# Fitting a minibinder to Arabidopsis thioredoxin O1

The starting design is a 71-residue helical minibinder that lays its first two helices against a mostly helical surface of its target, the thioredoxin domain of mitochondrial thioredoxin O1 from Arabidopsis thaliana.

Target sequence: VKSEEEFINAMSKAQDGSLPSVFYFTAAWCGPCRFISPVIVELSKQYPDVTTYKVDIDEGGISNTISKLNITAVPTLHFFKGGSKKGEVVGADVTKLKNLMEQLYK

Starting binder: GPGPPTEEERELLREKMKLFRRTIREVFRLLYGDDEEKIEAAVEKYAEEYYRDLMEMRRRDPGAFLAYLLQ

Here is the predicted structure of the unmutated complex.
């Protein structure tokens, strides 16, 4: 995701309920993201019906929108199903990430 | 570019890669459980990617690269 328009479009698809979605908020300075990003990639392959968006919180085109979401830590993941947010993972909690994917999208 | 890694850089890289492989292996064990074949395939893939990223960091900003290795 490189622009505010792209992020708003992704959020609209998730909220209108047409596409189960995971939003992965990250940053270049995020040490733990180095280890959890590979897991997120592998999980996205295991759940092909779920669209996973990678959102860099320092990307200048979307920073105002990110501040409105109160994303204050990375990694943070938001999970959408049926048009609304159903869960989140704050921090590099691989077990919680795996369990939420199974709970929501199996 | 900065040429091939120095002997000191190679030693620091070896230690950094060793730690990365150990850590990412435990991460993938949480994901894949006892499936050692899947775990090892993932470790190899992402260790190779990490090494490529480190070499790109070295090319782009040798000072930042060295500072990172010395952490």

Every structure and binding outcome here is a computed prediction, not a measurement.

On binder helix 1, Phe20, Thr23 and Ile24 gather around target Phe35, while Phe28, Leu30 and Leu31 cover a greasy patch that includes target Pro38, Val39, Leu43 and Val94. Target Glu42 takes hydrogen bonds from binder Tyr32 and Tyr46 and a salt bridge from binder Lys45. Each mutant is built on the best design so far, the incumbent, and compared with it.

## Helix 1 and its neighbours

In our computational screen, p.Phe20Ile is predicted to strengthen binding, and it becomes the incumbent. The phenylalanine touches target Arg34 and Phe35, whereas the smaller isoleucine keeps only Phe35. Binder Tyr50 now reaches target Phe35 too, and binder Asp53 pairs with target Arg34, though the salt bridge to target Glu42 goes. The benefit may come from these shifts in the neighbours.

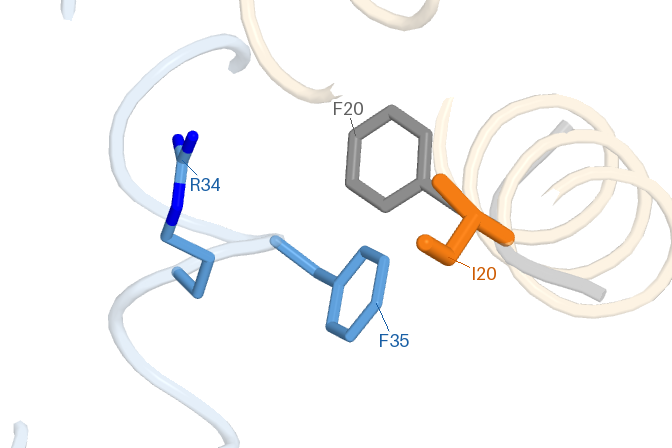
Binder p.Phe20Ile beside target Arg34 and Phe35, with the old side chain gray, the new one orange and target residues blue. In every panel, a dashed line is a polar contact in that particular model; the text goes by what most predictions agree on, which may be fewer bonds.

With p.Leu31Phe, predicted binding weakens, so leucine stays. The ring preserves the contacts with target Leu43 and Lys98, including the backbone hydrogen bond to the latter, and adds target Val39 and Glu42. Those contacts don't explain the drop, but an aromatic ring may fit awkwardly at this end of helix 1.

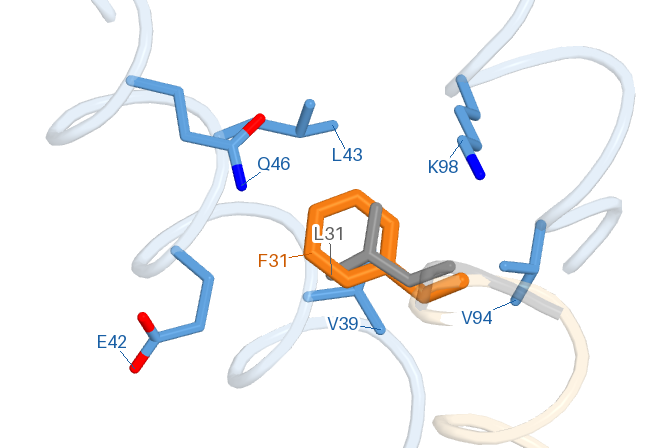
Binder p.Leu31Phe among target Val39, Glu42, Leu43 and Lys98.

Benchmarked against the incumbent, p.Ile24Met + p.Glu40Asp ranks about equally for predicted binding and is set aside. Methionine rests on target Phe35 as isoleucine does, and neither acid at binder position 40, on helix 2, holds a target contact. Binder Phe28 loses target Glu42 and binder Asp53 loses its salt bridge, at no evident net cost.

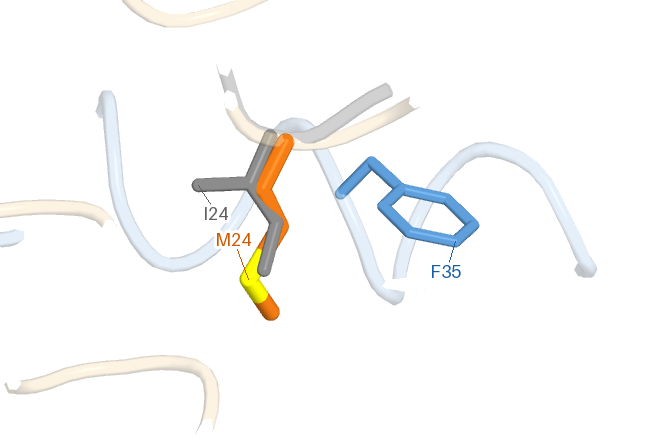
Binder p.Ile24Met next to target Phe35.

The pair p.Leu30Phe + p.Tyr50Phe is predicted to weaken binding sharply and is dropped. In the incumbent, Leu30 touches target Val94, and Tyr50 on helix 2 lies against target Arg34 and Phe35. The mutant cannot be placed reliably, so its contacts are unknown. The added bulk, the missing hydroxyl or both could be responsible.

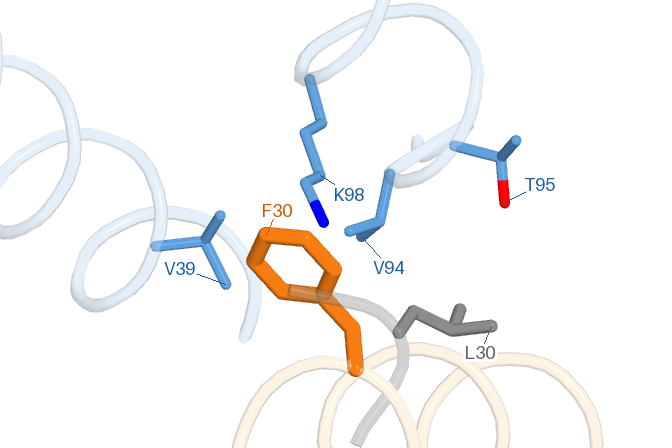
Binder p.Leu30Phe with target Val39, Val94, Thr95 and Lys98.

With p.Thr23Val + p.Tyr32Arg, modelled binding falls steeply, and the incumbent stands. Binder Thr23 sits against target Phe35, while binder Tyr32 at this stage only grazes target Glu42 and Gln46. Valine removes a hydroxyl, and arginine trades a ring for a flexible, charged chain. No trustworthy bound arrangement emerges, and neither replacement can be blamed individually.

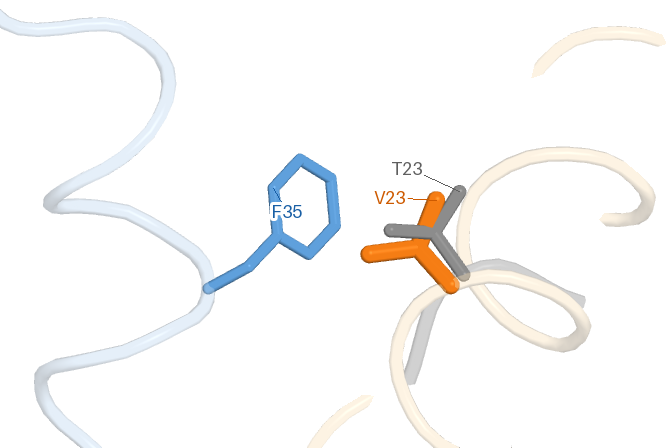
Binder p.Thr23Val near target Phe35, with the mutant laid onto the earlier design's pose.

## Around the hydrophobic patch and beyond it

Set against the incumbent, p.Leu66Arg ranks about level for predicted binding and is not kept. Neither side chain at this helix 3 position makes lasting contact with the target, which probably explains why a new charge matters so little.

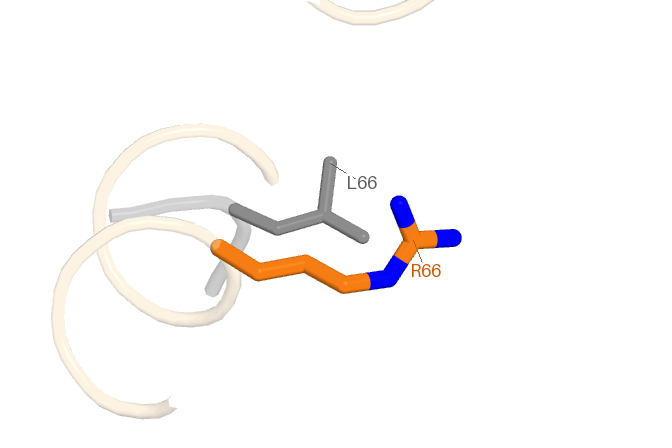
Binder p.Leu66Arg, with no target residue close enough to draw.

In the calculations, p.Ile24Met + p.Lys45Tyr leaves binding essentially unchanged, and neither is carried forward. Methionine again meets target Phe35. Tyrosine removes the like-charge pairing of binder Lys45, on helix 2, with target Lys45, but finds no steady partner itself. Binder Tyr50 gains a hydrogen bond to target Arg34, while binder Phe28 and Asp53 lose the same contacts as in the earlier Met24 mutant. Gains and losses may cancel.

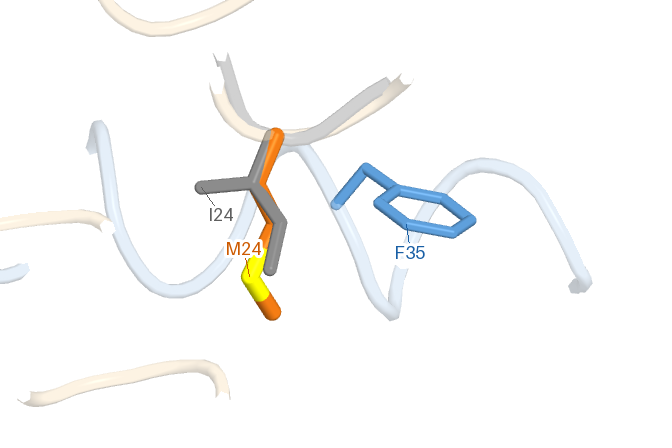
The binder's p.Ile24Met replacement beside target Phe35.

With p.Val27Trp, predicted binding holds steady, so the incumbent is unchanged. Valine on helix 1 touches only target Val39, and the much larger indole instead reaches target Phe35, Ile36, Ala92 and Val94. Binder Lys45 also regains its salt bridge to target Glu42. However, binder Ile20 comes off target Phe35 and binder Leu31 stops packing against target Lys98, which may offset the wider coverage.

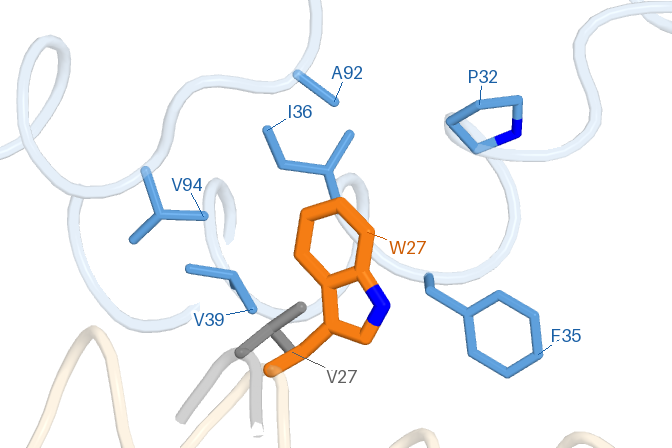
Binder p.Val27Trp among target Phe35, Ile36, Val39, Ala92 and Val94.

## The Arg34 side of the target and the binder's edges

Compared with the incumbent, p.Glu49Tyr ranks about the same for computed binding and is left out. The helix 2 glutamate only brushes target Arg34, and tyrosine has no stable contact, so there seems little to lose or gain. The salt bridge from binder Lys45 to target Glu42 returns without evident benefit.

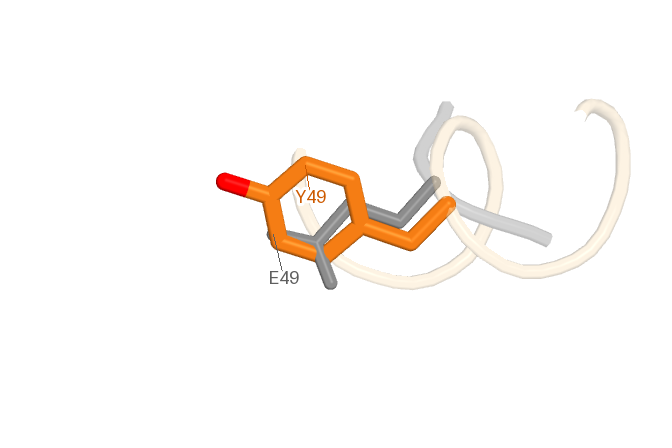
Binder p.Glu49Tyr, with no target residue near enough to show.

The replacement p.Asp53Trp is predicted to weaken binding greatly and is rejected. On helix 2, the aspartate forms a salt bridge with target Arg34. Tryptophan lies against that arginine but cannot balance its charge. Since the Met24 mutants lose this bridge without a net penalty, the indole's bulk probably contributes too.

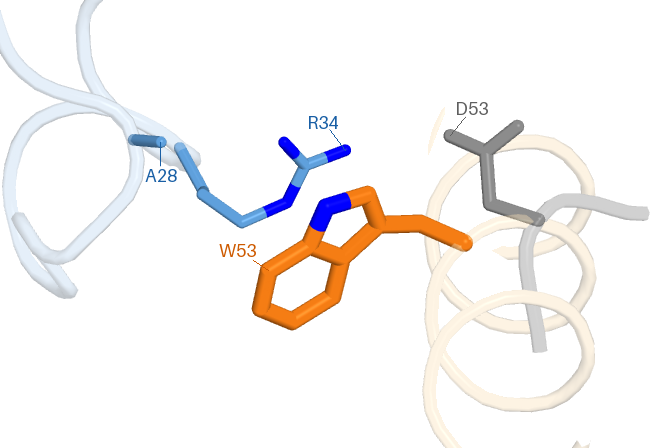
Binder p.Asp53Trp with target Ala28 and Arg34.

With p.Pro4Glu, expected binding stays about where it is, and proline remains. Neither residue engages the target from the binder's N-terminal loop, so the changes in charge and flexibility are presumably too remote to matter.

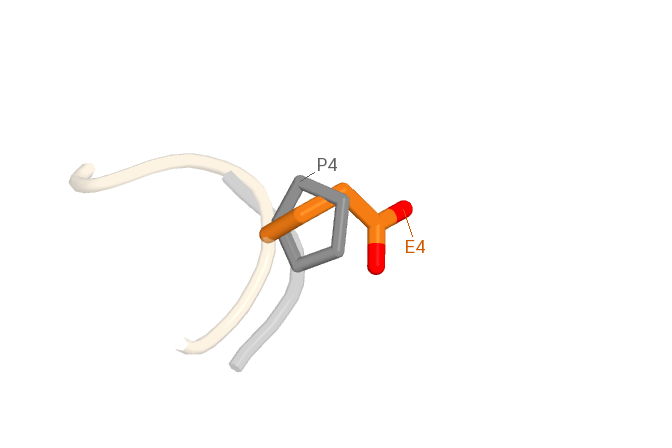
Binder p.Pro4Glu, with no target residue within drawing range.

Benchmarked against the incumbent, p.Leu31Tyr ranks far lower for predicted binding and is discarded. Leucine nestles against target Leu43 and Lys98, whereas the tyrosine mutant has no dependable placement. Together with the phenylalanine result, this suggests that the site dislikes aromatic bulk, perhaps especially with a hydroxyl attached.

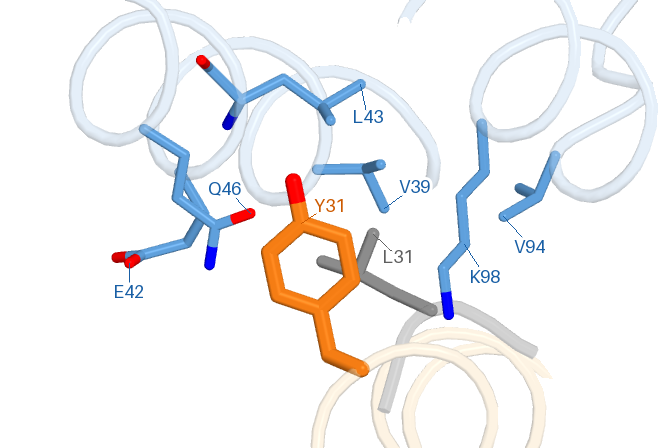
Binder p.Leu31Tyr among target Val39, Glu42, Leu43 and Lys98.

In our screen, p.Asp53Leu is predicted to weaken binding, so aspartate stays. Leucine gives up the salt bridge to target Arg34 and offers no steady contact in return. Both hydrophobic replacements at this position fare worse, suggesting that a small acid better suits the arginine's surroundings.

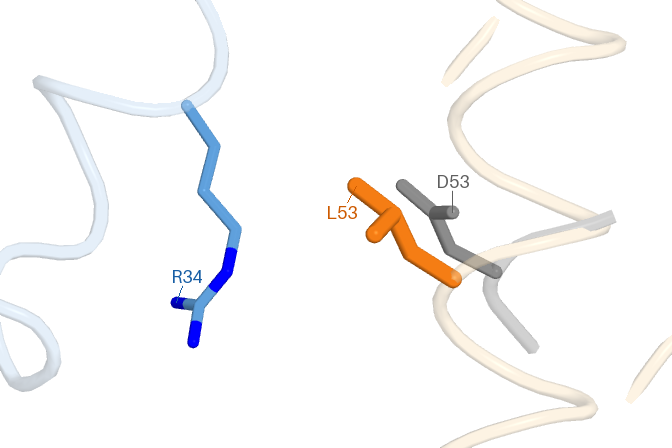
Binder p.Asp53Leu near target Arg34.

## From target Phe35 to target Glu42

With p.Ile20Phe + p.Val27Trp, predicted binding improves, and this mutant becomes the incumbent. The restored Phe20 touches target Phe35, while Trp27 spans target Phe35, Ile36, Val39, Ala92 and Val94. Binder Leu19 joins in at target Phe35, and Tyr68 on binder helix 3 reaches target Gly31 and Arg34. In exchange, binder Ile24 leaves target Phe35, and binder Leu31 loses its packing and hydrogen bond with target Lys98.

The two positions appear coupled. Alongside binder Val27, the predictions prefer isoleucine at position 20, but alongside Trp27 they prefer phenylalanine. Perhaps the longer side chain can still reach target Phe35 once the indole is in place.

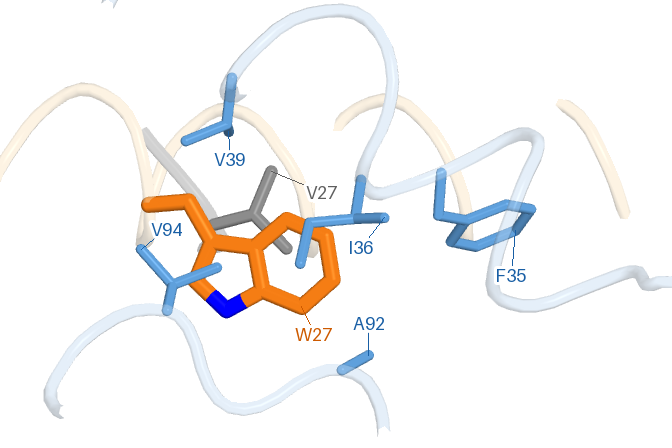
Binder p.Val27Trp with target Phe35, Ile36, Val39, Ala92 and Val94.

Against this new incumbent, p.Ala42Leu ranks higher for predicted binding and is carried forward. Alanine on helix 2 makes no steady target contact, while leucine is long enough to rest on target Glu42. Binder Tyr32 also gains a hydrogen bond to target Gln46. The leucine plausibly fills a gap and supports the polar contacts nearby.

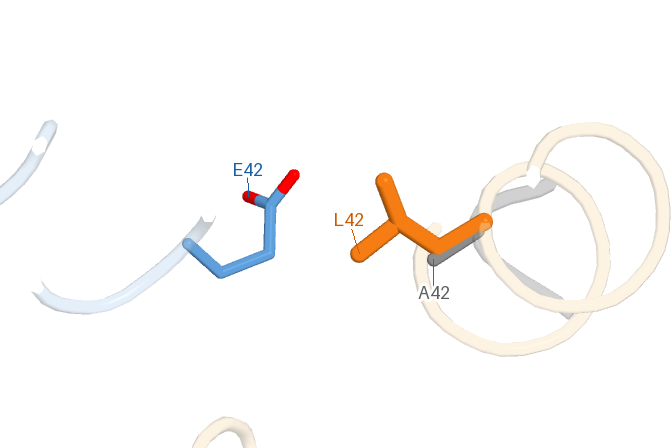
Binder p.Ala42Leu beside target Glu42.

The combination p.Tyr32Asn + p.Tyr46Leu is predicted to weaken binding severely, so both tyrosines stay. In the incumbent, both hydrogen-bond to target Glu42, and Tyr32 also bonds to target Gln46. The short asparagine merely skims that glutamine, and leucine on helix 2 keeps only target Pro38. Binder Phe28, Leu31 and Leu42 lose target Pro38, Val39 and Glu42 respectively, although Leu31 regains target Lys98. The lost hydrogen bonds are a likely cause, but each replacement's share is unknown.

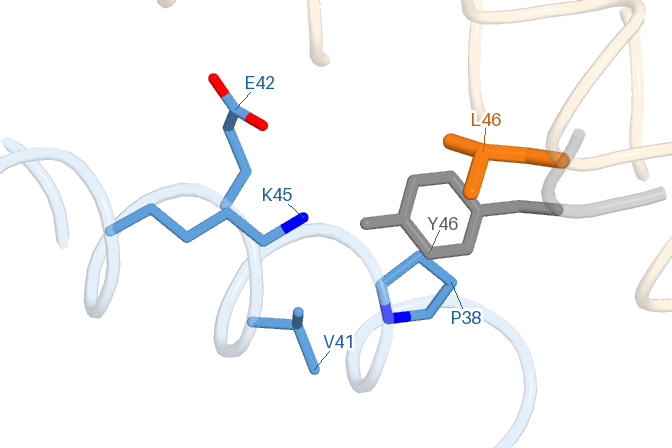
Binder p.Tyr46Leu with target Pro38, Val41, Glu42 and Lys45.

## The whole interface

The best design overall is the starting binder with p.Val27Trp + p.Ala42Leu, position 20 having returned to phenylalanine. Its predicted binding is far better than the start's, and its interface is modelled with confidence.

Final binder: GPGPPTEEERELLREKMKLFRRTIREWFRLLYGDDEEKIEALVEKYAEEYYRDLMEMRRRDPGAFLAYLLQ

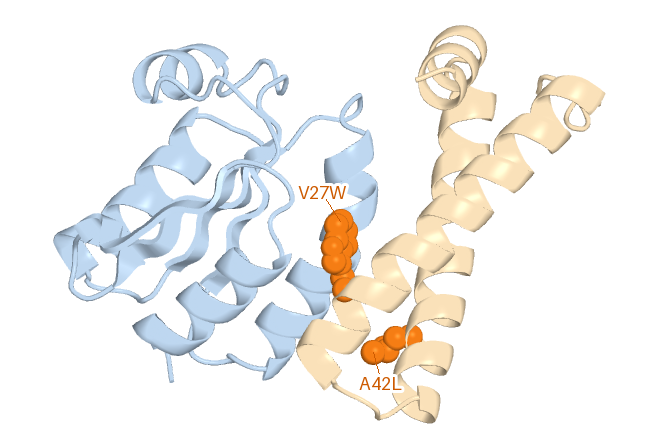
The final complex, with the target pale blue, the binder pale orange and the side chains that differ from the start as orange spheres.

The predictions favor a hydrophobic face on binder helix 1. Leu19, Phe20 and Thr23 surround target Phe35, and Trp27, paired with Phe20, stretches from there to target Ala92 and Val94. Binder Phe28, Leu30 and Leu31 complete the face. At target Glu42, they favor hydrogen-bonding tyrosines at binder positions 32 and 46, with Leu42 packed alongside. Binder Tyr50 and Tyr68 cover target Arg34.

They argue against aromatic residues at binder position 31 and hydrophobic ones at 53, even though the Asp53 salt bridge is not among the final contacts. The paired replacements tried at binder positions 30 and 50, 23 and 32, and 32 and 46 are also best avoided. Little is expected from changing positions with scant target contact, such as binder 4, 49 and 66.